# Side-chain swaps in a minibinder for a bacterial DNA-binding domain

The target is a bacterial methylated-DNA-[protein]-cysteine S-methyltransferase DNA binding domain-containing protein.

Target sequence: MTTGDHSPFTAQVLAVLRSIPRGRVLSYGDVAALSGSPRAARQVVRILSTMSTRYNLPWHRVIGKDGAIRLPRGGGYEEQEAELRSEGVEVAEGKVDLVRFRADMEEVQIRSQGIQNR

Starting binder sequence: MDERALEIMEEIIEEYRRAGRDNAEEAVEENRRRLRAMGVGDEEARRLLVRKSHLFIKLFQEDI

Every structure and every effect on binding described here is a computer prediction, not a measurement.

## Helix 3 and the target surface around S49

The starting binder is the first template, the design a mutant is built from and compared with. Its V50 rests against target W59, G76 and E79, and its I57 against target V45, R70 and L71. How does V50I+I57M fare?

Result: The mutant scores below the template and is dropped. It has no reliable modelled placement on the target, so neither swap can be singled out.

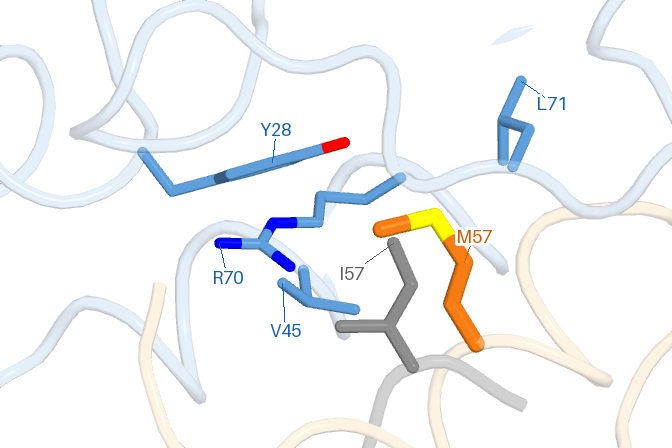
Swap I57M beside target Y28, V45, R70 and L71, with the old side chain gray, the new one orange and target residues blue. Here and below, any dashes link polar atoms that lie close in one sampled model; the description keeps to bonds found in a majority of the models.

Binder L55 leans on target S49. What does L55M do?

Result: It scores level with the template, which stays. Methionine keeps the S49 contact, as might be expected of a similarly sized nonpolar residue. Elsewhere, binder S53 leaves target P72 and binder K58 loses its backbone hydrogen bond to target R42.

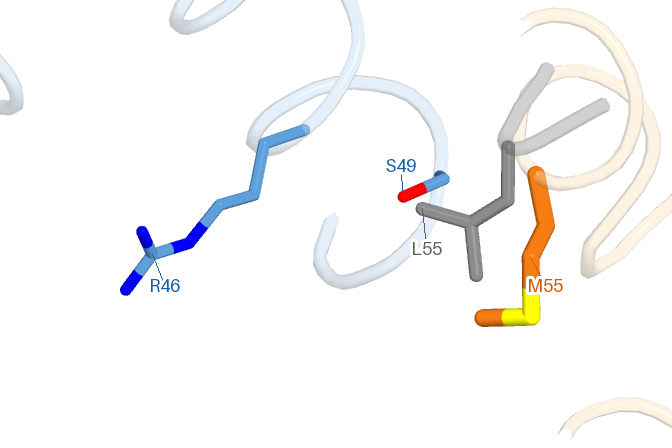
Swap L55M with target R46 and S49.

Binder Y16 has no lasting contact with the target, while binder R51 lies against target T53. What follows from Y16F+R51M?

Result: This mutant outperforms the template by a wide margin in silico and takes its place. F16 still sits off the interface, but M51 meets target W59 and its backbone hydrogen-bonds to target S49. Binder I64 gains backbone bonds to target Y28 and G29, while a few contacts of binder S53, H54 and L55 fade. An uncharged methionine plausibly suits the tryptophan ring and this arginine-rich target, though F16 could also help through the binder's fold.

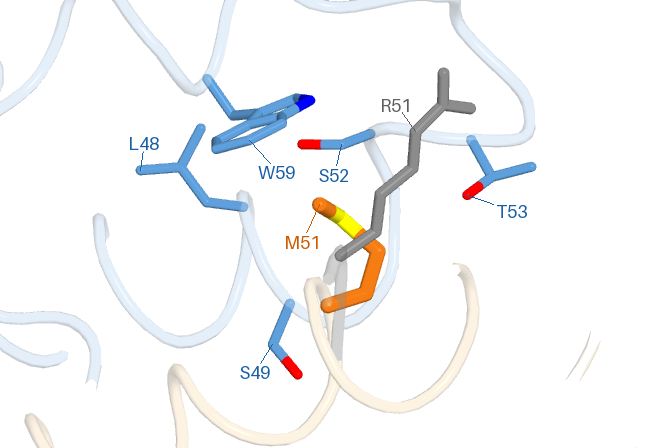
Swap R51M among target L48, S49, S52, T53 and W59.

Binder H54 nestles among target V45, L48, S49 and L71. How does H54L compare?

Result: The mutant underperforms in silico and is set aside. Leucine reaches target L48, S49 and L71 but misses V45. Although these neighbors are mostly nonpolar, the site may prefer histidine's flat, polar ring.

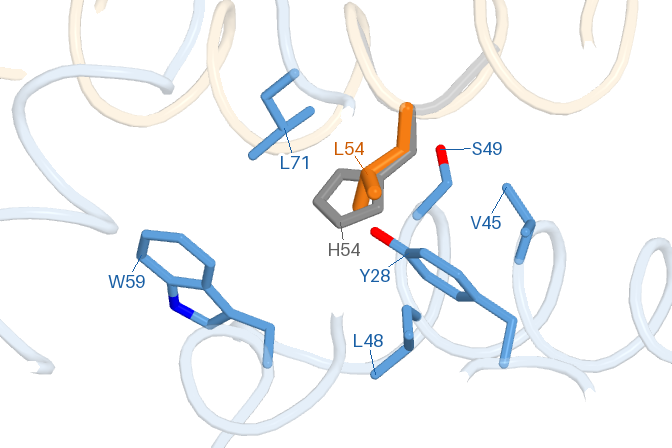
Swap H54L amid target Y28, V45, L48, S49, W59 and L71.

## The C-terminal tail and other points of contact

In the binder's tail, D63 lies against target K65 and forms a salt bridge with it. What happens with D63L?

Result: It scores far below the template, and no dependable bound arrangement emerges. A greasy side chain is probably a poor substitute for an acid on an exposed loop facing a positively charged surface.

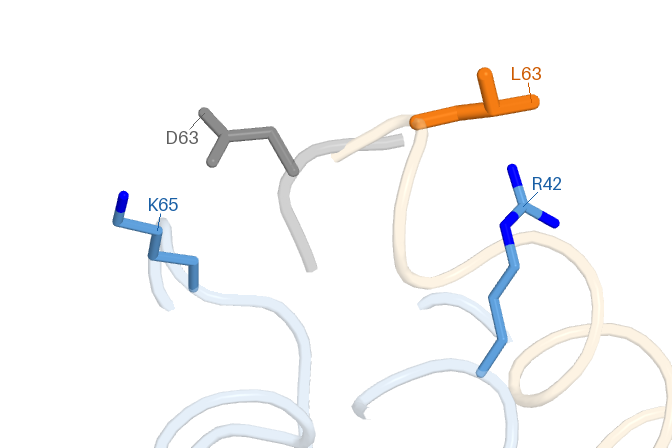
Swap D63L near target R42 and K65, with the mutant overlaid on the earlier design's pose.

In the template carrying F16 and M51, binder L55 only grazes target S49. What does L55M do in this setting?

Result: It scores above the template and is carried forward. M55 settles against target S49, perhaps because its longer, flexible chain spans a gap that leucine now leaves. The same swap made no difference earlier, so context matters. The salt bridge between binder D63 and target K65 disappears, suggesting that this pairing alone does not explain the D63L outcome.

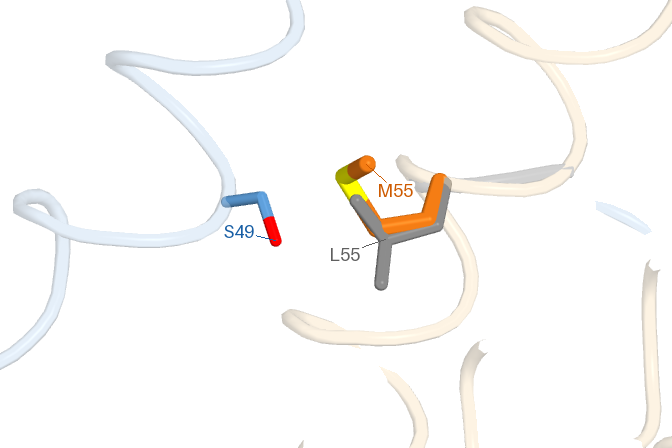
Swap L55M next to target S49.

Binder A24, in helix 2, touches target P72. The terminal I64 rests on target Y28 and A41 and makes backbone-to-backbone hydrogen bonds with target Y28, G29 and K65. How does A24K+I64V do?

Result: The mutant underperforms badly in silico. K24 still touches P72, and V64 keeps everything except the backbone bond to Y28. Binder I57 also slips off target L71. The added positive charge near target R73 or the shorter terminal side chain could be responsible.

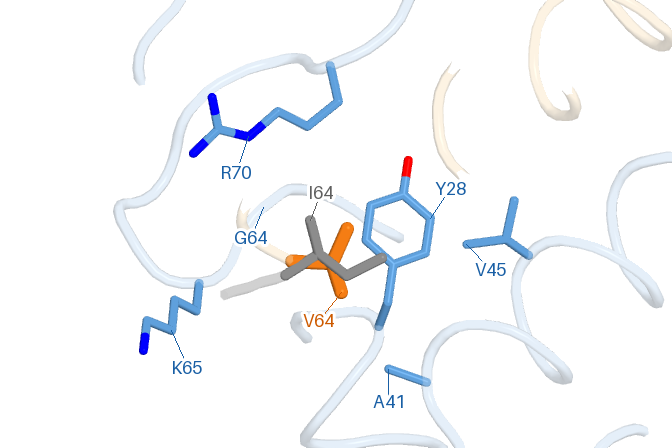
Swap I64V with target Y28, A41, V45, G64, K65 and R70.

## The middle of helix 3

With M55 beside it, binder H54 contacts target L48, S49 and L71. What is the effect of H54L now?

Result: The mutant lands far below the template. Leucine touches the same residues, so the contacts do not explain the drop. Histidine's shape or hydrogen-bonding ability may be what is missing.

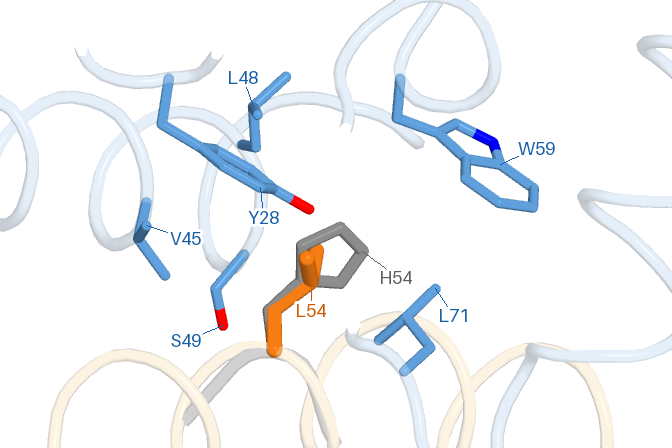
Swap H54L surrounded by target Y28, V45, L48, S49, W59 and L71.

Binder I57 sits against target V45, R70 and L71. How does I57M fare alone?

Result: It scores well below the template. Methionine keeps those partners and adds target Y28, while binder I64 loses touch with target A41. Compact, branched isoleucine may fit better than a long flexible chain, which could also account for the earlier V50I+I57M outcome.

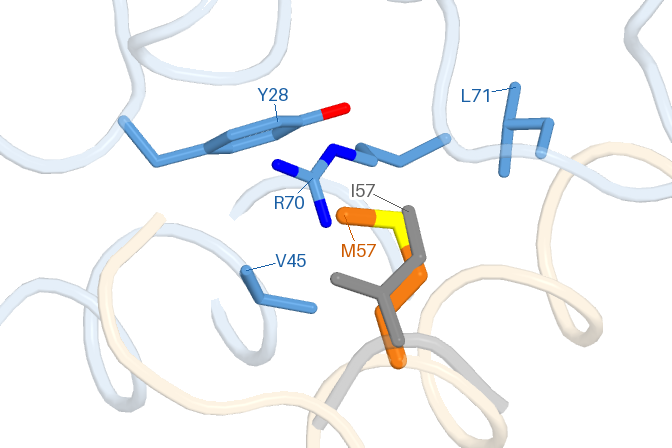
Swap I57M against target Y28, V45, R70 and L71.

Binder L49 just brushes target G75, and binder F56 only skims target R70 and P72. What comes of L49Y+F56M?

Result: The pair heavily underperforms in silico, and its position on the target is uncertain. Since both original residues hardly meet the target, they may serve mainly to hold the binder's helices together.

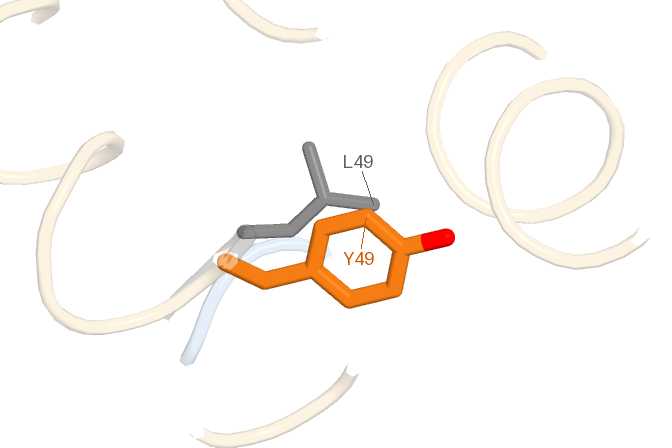
Swap L49Y, with no target residue near enough to be drawn.

## The tail and helix 2

Binder I64 lays its side chain on target Y28 and A41 while its backbone bonds to target Y28, G29 and K65. What does I64Q do?

Result: This mutant scores far below the template. Q64 gives up all those contacts and merely brushes target R39. Binder L59 now meets target Y28 and A41 instead, and binder K58 loses target R42, V45 and R46. A nonpolar terminal side chain probably holds the tail where its backbone can bond.

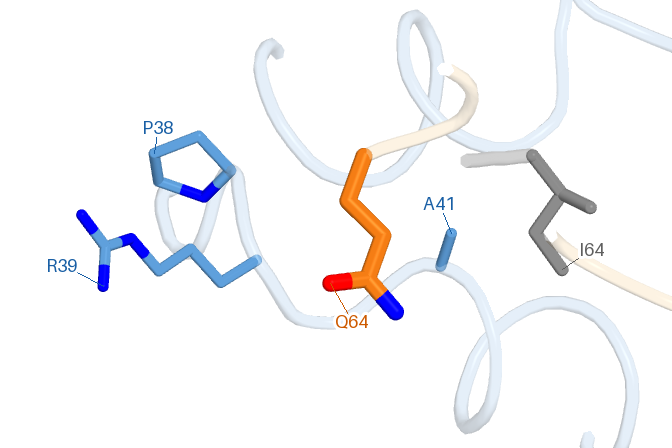
Swap I64Q near target P38, R39 and A41, with the old binder overlaid on the new pose.

Binder Q61 rests on target R70, hydrogen-bonds to that residue's side chain and backbone, and uses its own backbone to bond to target R42. How does Q61A compare?

Result: The two score about the same, and the template is retained. A61 keeps only the R42 bond, but the backbone of binder E62 picks up target R70. The tail seems able to compensate for the missing glutamine.

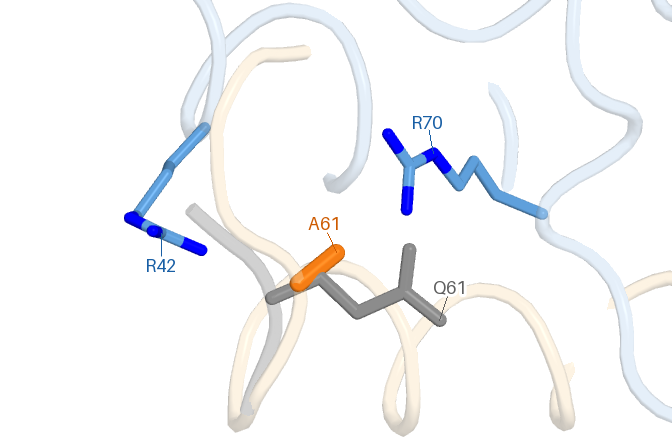
Swap Q61A with target R42 and R70.

Binder V28, in helix 2, covers target P72, G74 and G75, and binder Q61 engages target R42 and R70. What about V28A+Q61S?

Result: The mutant underperforms in silico. A28 reaches only G74, and S61 keeps only the backbone bond to R42. Because alanine was tolerated at position 61, reduced coverage of the target loop by A28 is the likelier cause, although neither swap was tested alone.

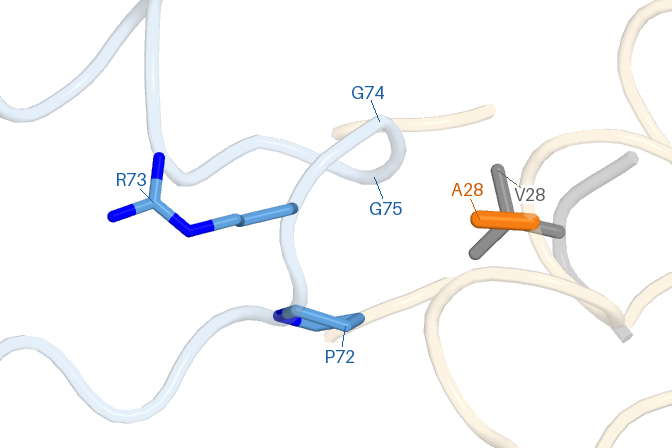
Swap V28A beside target P72, R73, G74 and G75.

Binder E25 lies against target R73, while binder L59 makes slight contact with target R42. How does E25M+L59F turn out?

Result: It falls far below the template. M25 shifts to target P72, binder A24 and V28 both lose that proline, and F59 remains marginal at R42. Removing an acid beside R73 may unseat helix 2, but the bulkier F59 could contribute.

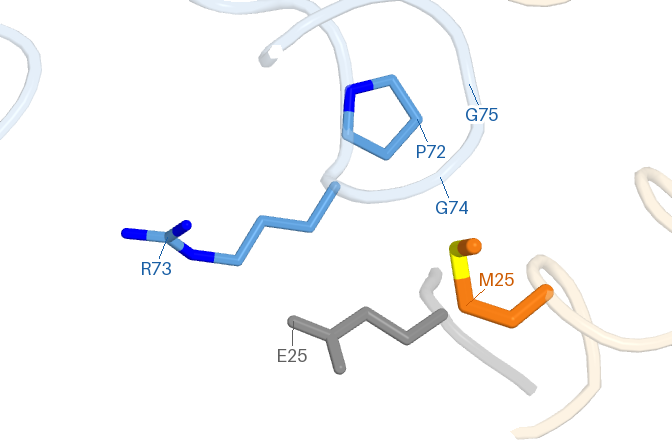
Swap E25M along target P72, R73, G74 and G75.

## Helix 3 and the loop that follows it

Binder L49 and F56 lie at the fringe, the first near target G75 and the second near target R70 and P72. What does L49F+F56L do?

Result: It scores far below the template and yields no trustworthy pose. As with L49Y+F56M, an aromatic ring is added at position 49 and removed at 56, which may disturb the binder's own core.

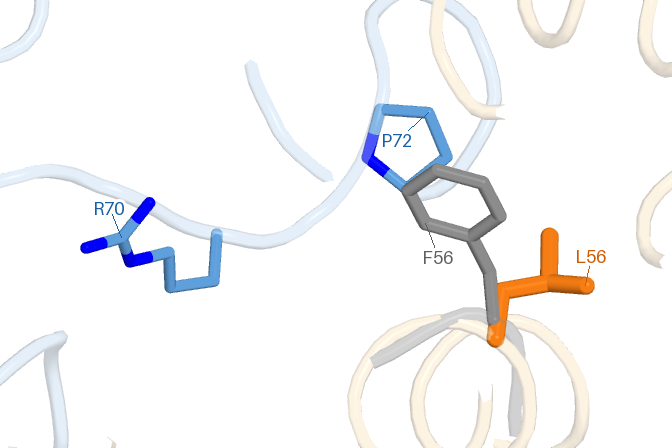
Swap F56L near target R70 and P72.

Binder D63 now only grazes target K65 and R70, while binder I64 engages target Y28, G29, A41 and K65. How does D63Q+I64N fare?

Result: The mutant underperforms sharply in silico. Q63 moves to target A41, N64 retains only faint contact with target P38, A41 and K65, and binder Q61 loses its bond to target R42. This echoes I64Q, suggesting that a polar terminal residue loosens the tail, though losing the acid may matter too.

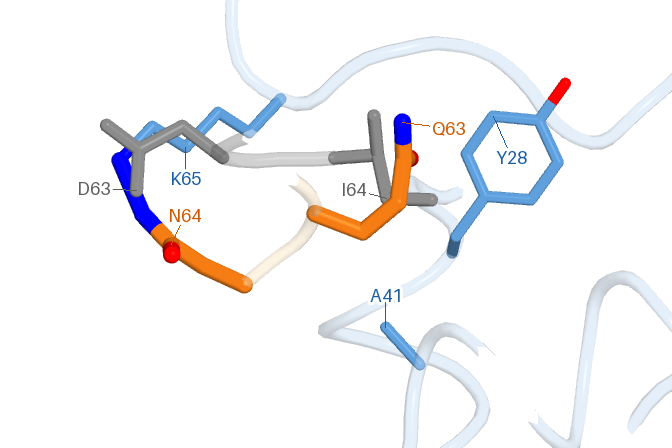
Swaps D63Q+I64N near target Y28, A41 and K65, with the old binder overlaid on the new pose.

Binder H54 fits against target L48, S49 and L71. What is the effect of H54Q?

Result: It scores below the template. Glutamine keeps L48 and L71 but loses S49. Since neither a polar nor a nonpolar replacement matches histidine, the ring itself probably matters.

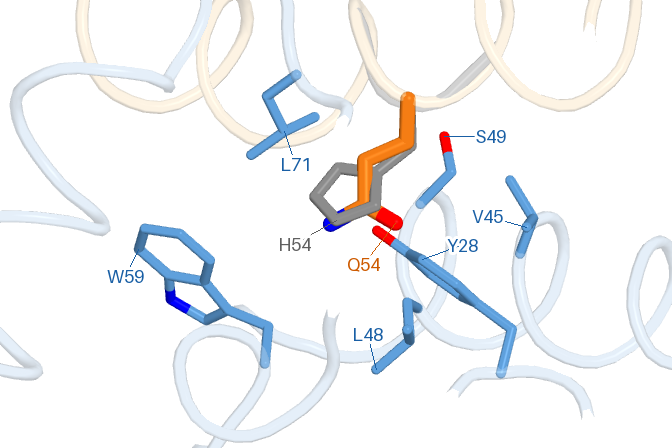
Swap H54Q among target Y28, V45, L48, S49, W59 and L71.

Binder D2 makes no persistent target contact. Binder K58 lies against target V45 and R46, with its backbone bonded to target R42. What comes of D2S+K58A?

Result: This mutant outperforms the template in silico and replaces it. S2 stays clear of the target. A58 keeps R42 and V45, while binder M55 gains target R46 and binder I57 gains target Y28. Removing a lysine beside R46 plausibly relieves charge repulsion and lets the helix settle, but a contribution from D2S cannot be excluded.

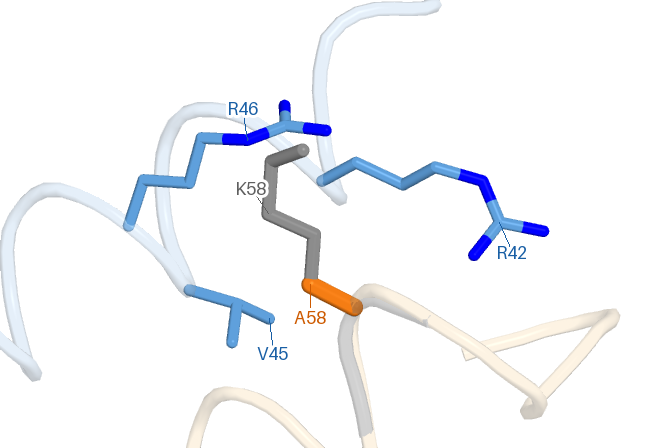
Swap K58A with target R42, V45 and R46.

## The interface as a whole

The best design overall carries D2S+Y16F+R51M+L55M+K58A. It scores far above the starting binder, and its interface is predicted with confidence.

Final binder sequence: MSERALEIMEEIIEEFRRAGRDNAEEAVEENRRRLRAMGVGDEEARRLLVMKSHMFIALFQEDI

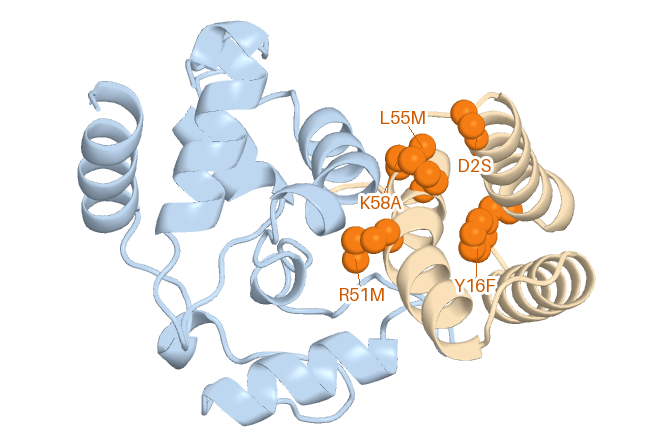
The final complex, with the target pale blue, the binder pale orange and side chains that differ from the start shown as orange spheres.

## What this target wants from a binder

The predictions favor a largely uncharged face on binder helix 3. They prefer histidine at 54, against target L48, S49 and L71, and isoleucine at 57, against target V45, R70 and L71. Methionine at 55 suits target R46 and S49. The best design also has V50 and M51 on target W59, and a small A58 beside target V45, although the swaps at 51 and 58 were each tested with a partner.

On the flanks, the models favor isoleucine at binder position 64, resting on target Y28 and A41 with its backbone hydrogen-bonded, and an acid at 63. The side chain at 61 appears dispensable. Paired swaps suggest keeping binder A24, E25 and V28 against the target's P72–G75 loop.

The predictions argue against a polar residue at binder position 64, leucine at 63, leucine or glutamine at 54, methionine at 57, and moving the aromatic ring from 56 to 49. More tentatively, they disfavor positive charges at 24, 51 and 58, which face an arginine-rich target.